The target was a DUF5615 family PIN-like protein from Planctomycetota.

Target sequence: MGMTLRYLLDENQRGVLWHVIQRHNARGIDPIDAVRVGDVPELPLGSDDATILRWAEREERILVTFDRSSMSQHLVEHQAAGNHCPGIFLVLSDSKPVNVVTFLVLAAYASESSEWRDWIKYVD

Starting nanobody, numbered sequentially along the chain: QVQLQESGGGTVQPGGSLKLSCSAAPEIASSIKVMGWFRQAPGQEREFVAGIILFDDFTYYADSVKGRFTISRDNAMNAVYLQMNSVKAEDTAVYYCAAGIRIRPLGRAEYYDYWGQGTQVTVSS

Backbone model:
Amino acid sequence: MGMTLRYLLDENQRGVLWHVIQRHNARGIDPIDAVRVGDVPELPLGSDDATILRWAEREERILVTFDRSSMSQHLVEHQAAGNHCPGIFLVLSDSKPVNVVTFLVLAAYASESSEWRDWIKYVD
Amino acid sequence: QVQLQESGGGTVQPGGSLKLSCSAAPEIASSIKVMGWFRQAPGQEREFVAGIILFDDFTYYADSVKGRFTISRDNAMNAVYLQMNSVKAEDTAVYYCAAGIRIRPLGRAEYYDYWGQGTQVTVSS
Repeated sequence: MGMTLRYLLDENQRGVLWHVIQRHNARGIDPIDAVRVGDVPELPLGSDDATILRWAEREERILVTFDRSSMSQHLVEHQAAGNHCPGIFLVLSDSKPVNVVTFLVLAAYASESSEWRDWIKYVD
Repeated sequence: QVQLQESGGGTVQPGGSLKLSCSAAPEIASSIKVMGWFRQAPGQEREFVAGIILFDDFTYYADSVKGRFTISRDNAMNAVYLQMNSVKAEDTAVYYCAAGIRIRPLGRAEYYDYWGQGTQVTVSS
């Protein structure tokens, strides 16, 4: 079974988590596919959450983000407009980046993408 | 066993008020992430009324009840409430409490894992 999930990191994930992901992928074992808001032409820095959610749905990427108090509202509004979310992994502020990457790898190689649809999963 | 228990249903005059309650059994209370109210009138499909995400207290309402109904909860009692104000004849229905173990958009019945037996609300003049 190959990789089943792909990820989009929001602007809050440009630091330590991104570096740990890049280091993990450089090892060549169970690489994960992640891109960042700001590095994708359609999602420049400062893109609003509604635009990010529509892009993530179209590209079938799970959004990986830190604690966003408005994310429940944006997900509900996204659904009300007839859209769906591939999933949101909400990383808690005291999570260790290596544990987050372990979860991302496990999810990408041991779960089906449909399991996460329209779901905010807290990662700790 | 009964995992969600509704109460507070009854007969109320148009323009009146009624408060529904729903309590979750201790066995499921710690796993619940969202709670909601749905209703079903005779000959109609079950429809969403109001919901709440317990993590951040985000609430969402069907357009037909917005401004008239309020969903709230009691942290200590594992309970949610539906305050129904300015009720109308079209609010007559069986009201169902629902609870879900995953944070998903509130308006879809298939996103809920537990359901109460329902409580009748009748608006009559």

All structures and effects on binding described here came from computational prediction, not from laboratory measurement.

Introducing I103N into the binder gave a large decline in predicted binding. In the CDR3 loop, Ile103 had formed a backbone hydrogen bond with target Ile120 and rested against both that residue and target Tyr122. The mutant could not be placed reliably, perhaps because a polar amide suited this hydrophobic patch poorly. The starting design remained the incumbent, the best design so far.

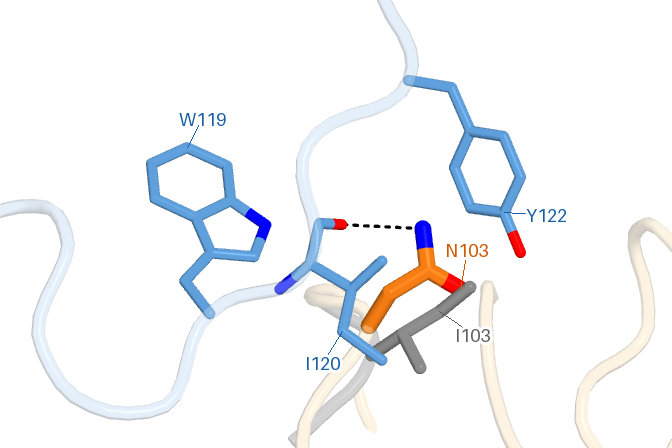
I103N beside target Trp119, Ile120 and Tyr122, with the old side chain gray, the new one orange and target residues blue. These views use one predicted model apiece and draw its polar contacts as dashes; the text follows the consensus of the predictions, so the two can differ.

Modeling suggested that, upon I53M and P105D together, the binder lost much of its affinity. Ile53 in CDR2 had only grazed target Ser72, whereas Pro105 in CDR3 had lain against target Leu75, Gln79 and Asp118. No dependable complex emerged. A new carboxylate near Asp118 could have been repelled, but neither mutation could be blamed individually, and both were dropped.

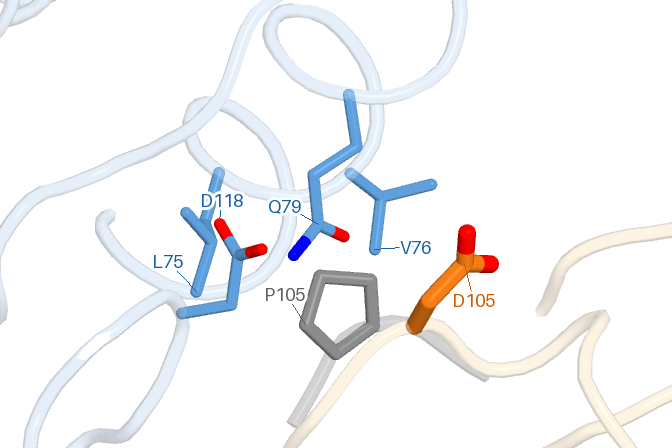
P105D with target Leu75, Val76, Gln79 and Asp118.

The predicted affinity class for P105G was improved. Glycine only brushed target Gln79 and Asp118, but its neighbors engaged Gln79: binder Arg104 and Arg108 gained hydrogen bonds to it, and binder Tyr111 settled against it. Removing the proline ring probably let the loop fit the surface better. This mutant became the incumbent.

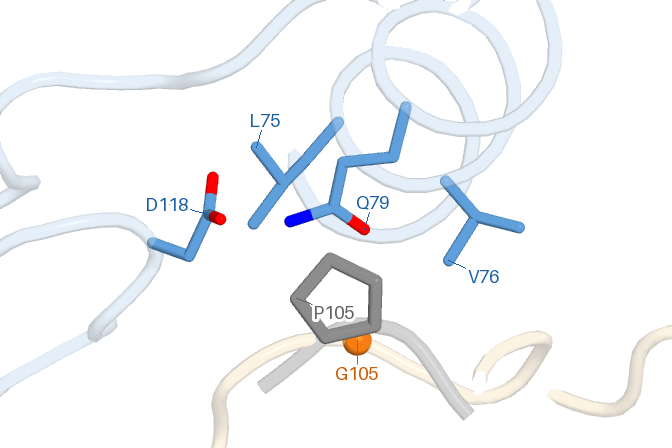
P105G with target Leu75, Val76, Gln79 and Asp118.

In summary, Y60R was a large predicted setback. Tyr60 in CDR2 had leaned on target Val76, and with arginine the binder had no clear placement. A flexible, charged side chain was presumably a poor substitute for an aromatic ring over this nonpolar helix residue. The incumbent stood.

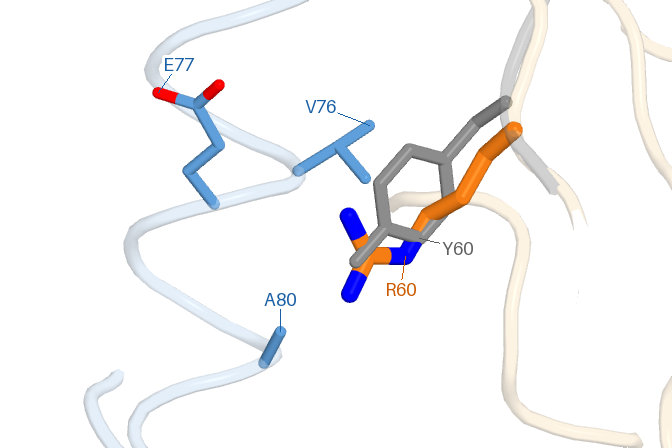
Y60R with target Val76, Glu77 and Ala80.

Introducing D56N produced a steep fall in computed binding. Asp56 in CDR2 had formed a hydrogen bond with target Ser72. Asparagine is similar in size and can also form hydrogen bonds, yet no trustworthy complex was obtained. The charge or the second acceptor oxygen may have mattered, although that contact alone did not explain so large a loss. Aspartate stayed.

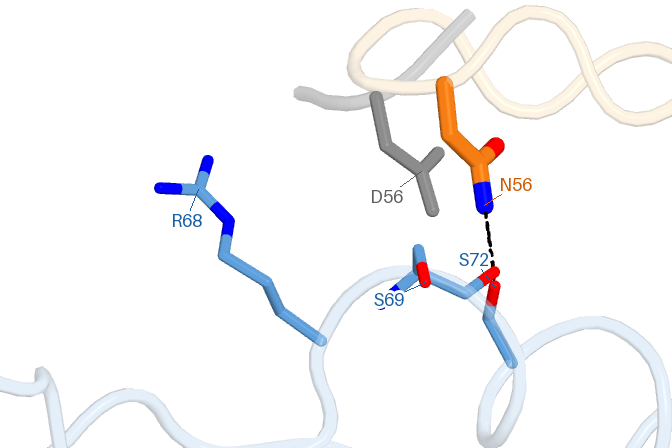
D56N with target Arg68, Ser69 and Ser72.

Upon I103P, modeling suggested, the binder lost a great deal of affinity. Its position on the target became uncertain, and the mutation was discarded. Binder Ile103 had paired its backbone with that of Ile120, in a target strand. Proline has no amide hydrogen and restricts backbone geometry, so it probably could not sustain this pairing.

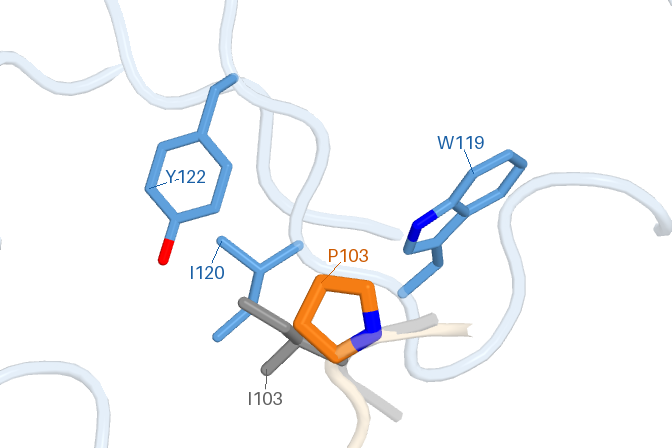
I103P with target Trp119, Ile120 and Tyr122.

For G105T, predicted affinity was classed as severely compromised. Binder Gly105 had made only light contact with target Gln79 and Asp118, and the threonine mutant yielded no reliable complex. Light contact need not mean spare room: a branched side chain may have prevented the loop shape that glycine allowed. Glycine was kept.

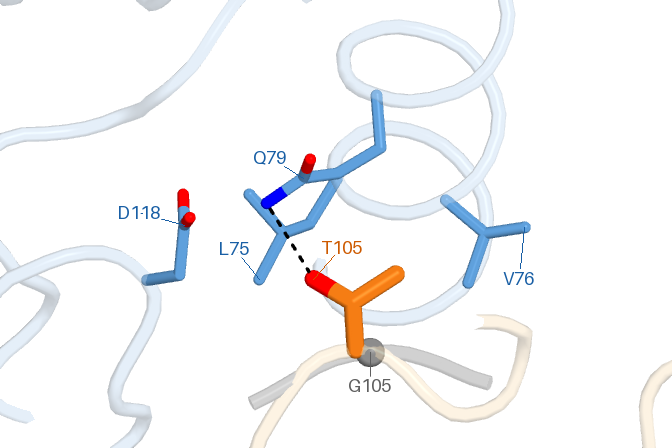
G105T with target Leu75, Val76, Gln79 and Asp118.

The computed verdict on Y111M was a setback. Tyr111 in CDR3 had rested against target Gln79 and Asp118 and formed a hydrogen bond to the latter. Methionine, with neither ring nor hydroxyl, merely skimmed Gln79, and binder Arg108 lost its bond to that residue's backbone. Tyrosine seemed to support this polar cluster and was retained.

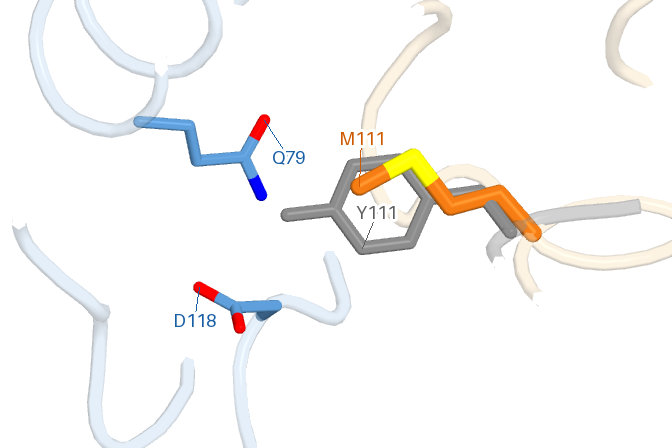
Y111M with target Gln79 and Asp118.

Introducing F55I brought no appreciable shift in predicted binding. Phe55 in CDR2 had contacted target Arg68 and Tyr122, while isoleucine kept only Tyr122. A smaller hydrophobic side chain apparently sufficed in this setting, but with no clear gain the incumbent kept phenylalanine.

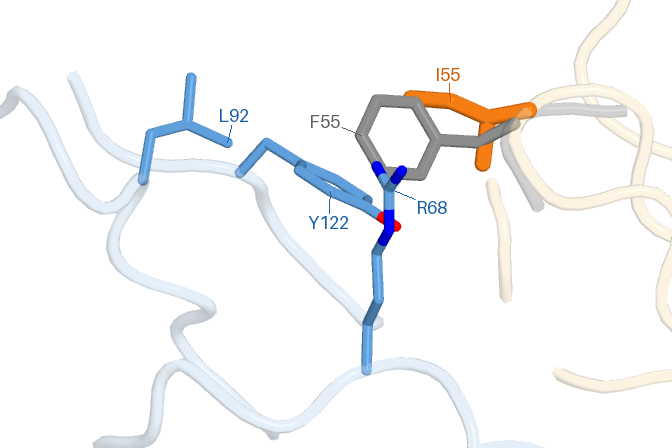
F55I with target Arg68, Leu92 and Tyr122.

Modeling indicated that, with I53R, the binder lost affinity sharply. Binder Ile53 had scarcely reached target Ser72, so its direct contact did not explain why the mutant lacked a credible placement. A long, charged side chain may have been hard to accommodate in this part of CDR2. The incumbent was unchanged.

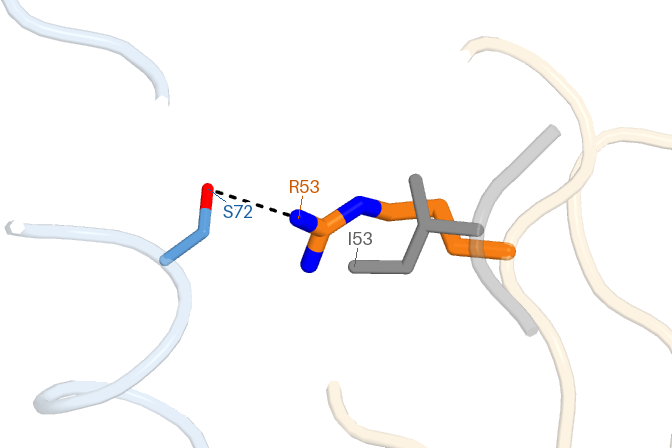
I53R with target Ser72.

The predicted affinity class for F58P combined with I103V was greatly improved. Phe58 in CDR2 had covered target Ser72, Gln73 and Val76, whereas proline only brushed target Arg68, Ser72 and Tyr122. Binder Val103 preserved the backbone bond and packing with target Ile120 but no longer rested on Tyr122.

Elsewhere, binder Phe48, Ile53 and Phe55 gained contacts with target Val76, Tyr122 and Leu92, respectively. Binder Asp56 lost its hydrogen bond to target Ser72, as did binder Arg104 and Arg108 theirs to target Gln79. This suggested that the binder had reseated itself with better hydrophobic packing, though neither mutation could be credited alone. The double mutant became the incumbent.

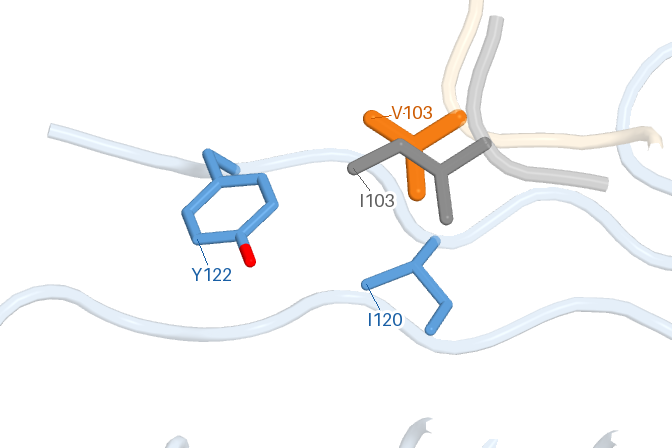
I103V with target Ile120 and Tyr122.

In summary, R108L was a predicted improvement. In the incumbent's CDR3, Arg108 had touched target Gln79 and His84, formed hydrogen bonds to His84 and the target Asn83 backbone, and made a salt bridge with target Asp118. Leucine kept only the Gln79 contact, while binder Leu106 gained one with target Val76. The polar bonds may have been worth less than the cost of desolvating and ordering arginine. Leucine was carried forward.

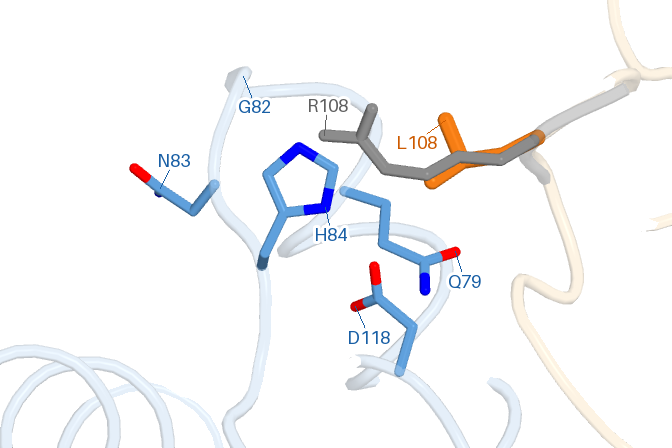
R108L with target Gln79, Gly82, Asn83, His84 and Asp118.

Introducing I53P led to a large drop in expected binding. Binder Ile53 had by now been resting against target Tyr122, which proline hardly reached. Binder Phe55 also lost target Leu92, although binder Pro58 gained target Ser69. Proline probably both thinned the hydrophobic packing and distorted CDR2, and it was not adopted.

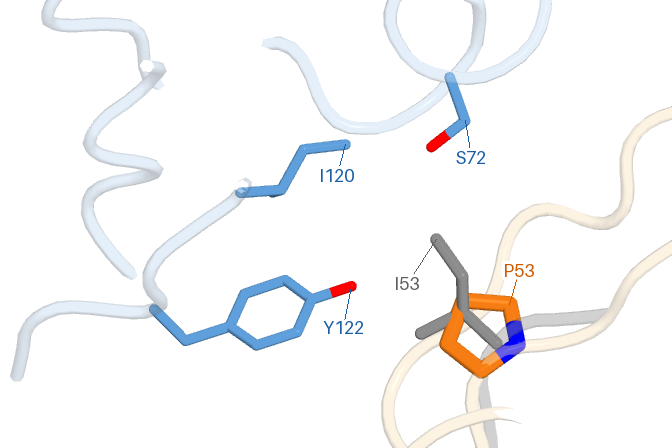
I53P with target Ser72, Ile120 and Tyr122.

Modeling suggested that, when F55I was tried on this incumbent, the binder gained affinity. Isoleucine gave up target Leu92 but held target Tyr122, which binder Asp56 now engaged through packing and a hydrogen bond. Binder Arg104 gained a bond to the target Glu115 backbone, while it and binder Tyr111 stopped pressing against target Asp118. The previously neutral mutation thus entered the incumbent, its value apparently changed by the intervening mutations.

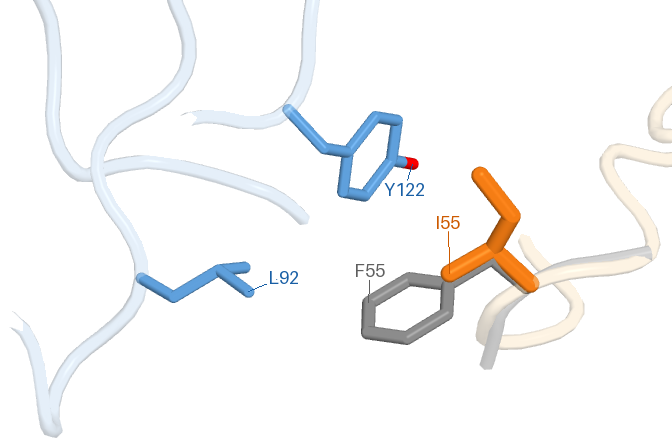
F55I with target Leu92 and Tyr122.

For G105S, computed affinity was classed as heavily compromised. The backbone of binder Gly105 had been hydrogen bonded to target Gln79 and to the backbone of target Asp118. With serine, no convincing complex was found, suggesting that even a small side chain disturbed this close approach. The incumbent stood.

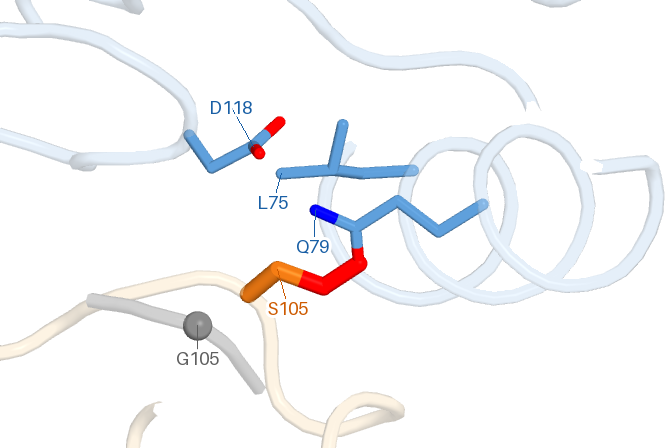
G105S with target Leu75, Gln79 and Asp118.

Taken together, D56I and G105Q amounted to a major predicted setback. The binder could not be positioned with any certainty. Isoleucine could not reproduce a side-chain hydrogen bond from binder Asp56 to target Tyr122, and glutamine may have obstructed the backbone's approach to target Gln79 and Asp118. Either could have been responsible, and neither was kept.

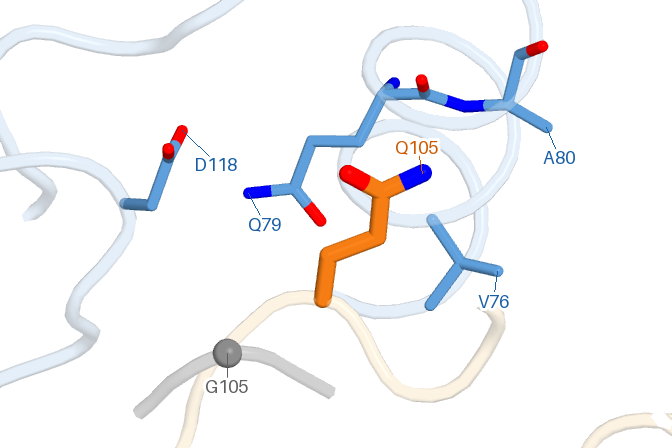
G105Q with target Val76, Gln79, Ala80 and Asp118.

Introducing G105L with L108R gave a severe decline in modeled binding. Binder Gly105 and Leu108 had both engaged target Gln79 and Asp118, and the mutant had no well-defined placement. Since Arg108 had been tolerated in earlier incumbents, losing glycine was the likelier cause, though this pair did not isolate it. Both mutations were discarded.

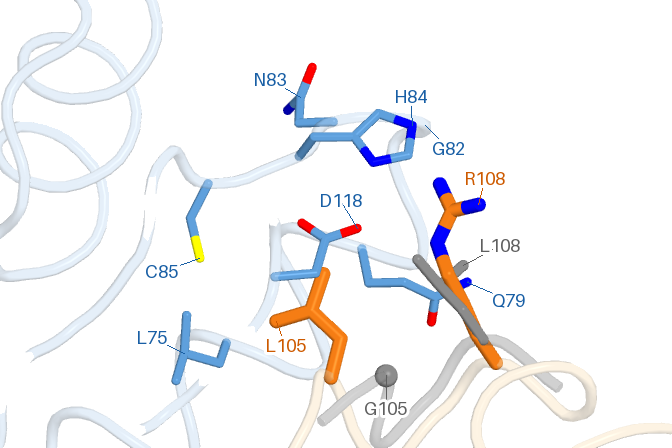
G105L and L108R with target residues including Leu75, Gln79, His84 and Asp118.

Upon I53L and L108I, modeling suggested, the binder lost affinity. Binder Leu53 only grazed target Ser72 and Tyr122, and binder Ile108 held target Gln79 but lost target Asp118. Binder Asp56 also disengaged from Tyr122, while binder Tyr111 regained Asp118. Both mutations preserved size and hydrophobicity, so branching appeared to matter at one or both positions. The incumbent was retained.

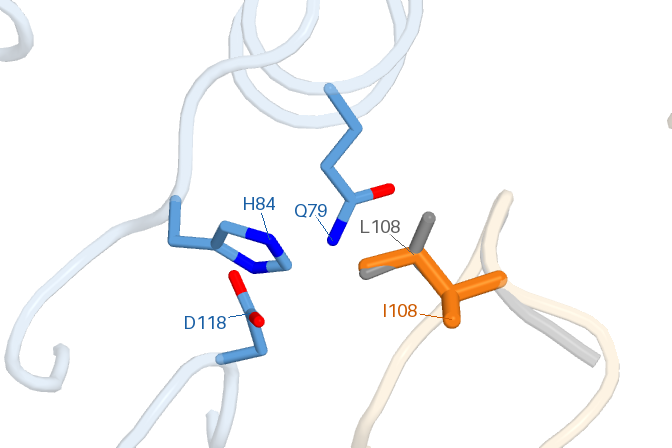
L108I with target Gln79, His84 and Asp118.

The best design overall carried F55I, F58P, I103V, P105G and R108L. It had a confidently modeled interface and was predicted to bind far better than the starting nanobody.

Final sequence: QVQLQESGGGTVQPGGSLKLSCSAAPEIASSIKVMGWFRQAPGQEREFVAGIILIDDPTYYADSVKGRFTISRDNAMNAVYLQMNSVKAEDTAVYYCAAGIRVRGLGLAEYYDYWGQGTQVTVSS

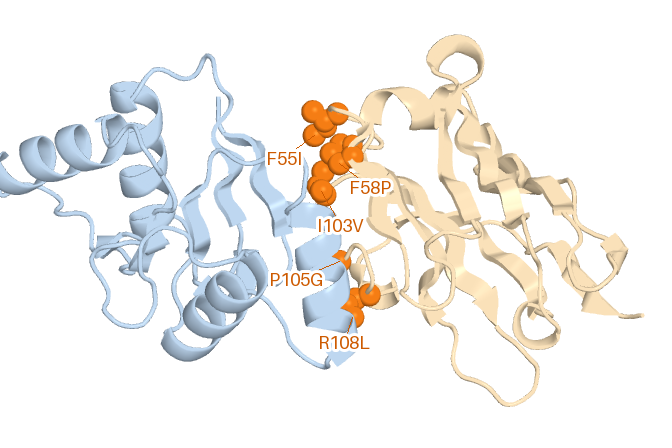
The whole final complex, with the target pale blue, the binder pale orange and side chains that differ from the start as orange spheres.

The predictions favored a binder whose CDR3 backbone lay close to the target. A branched hydrophobic residue at binder position 103 paired with target Ile120, and glycine at 105 bonded to target Gln79 and Asp118. Around them, binder Arg102 and Arg104 lay against target Trp119, binder Leu106 covered target Ser72, Leu75 and Val76, and leucine was preferred to arginine at 108.

In CDR2, the favored arrangement gathered Ile53, Ile55 and Asp56 around target Tyr122 and set aromatic Tyr60 against the helix bearing target Val76. Binder Pro58 was supported only in combination with Val103. Framework residues Phe48, Tyr61 and Lys66 added contacts with target Val76, Gln73 and Glu77, respectively, but were never varied.

The predictions disfavored replacing binder Gly105, as well as asparagine or proline at 103, arginine or proline at 53, asparagine at 56, arginine at 60 and, in the setting tested, methionine at 111. Overall, they appeared to reward close backbone pairing and well-fitted hydrophobic side chains more than sheer bulk.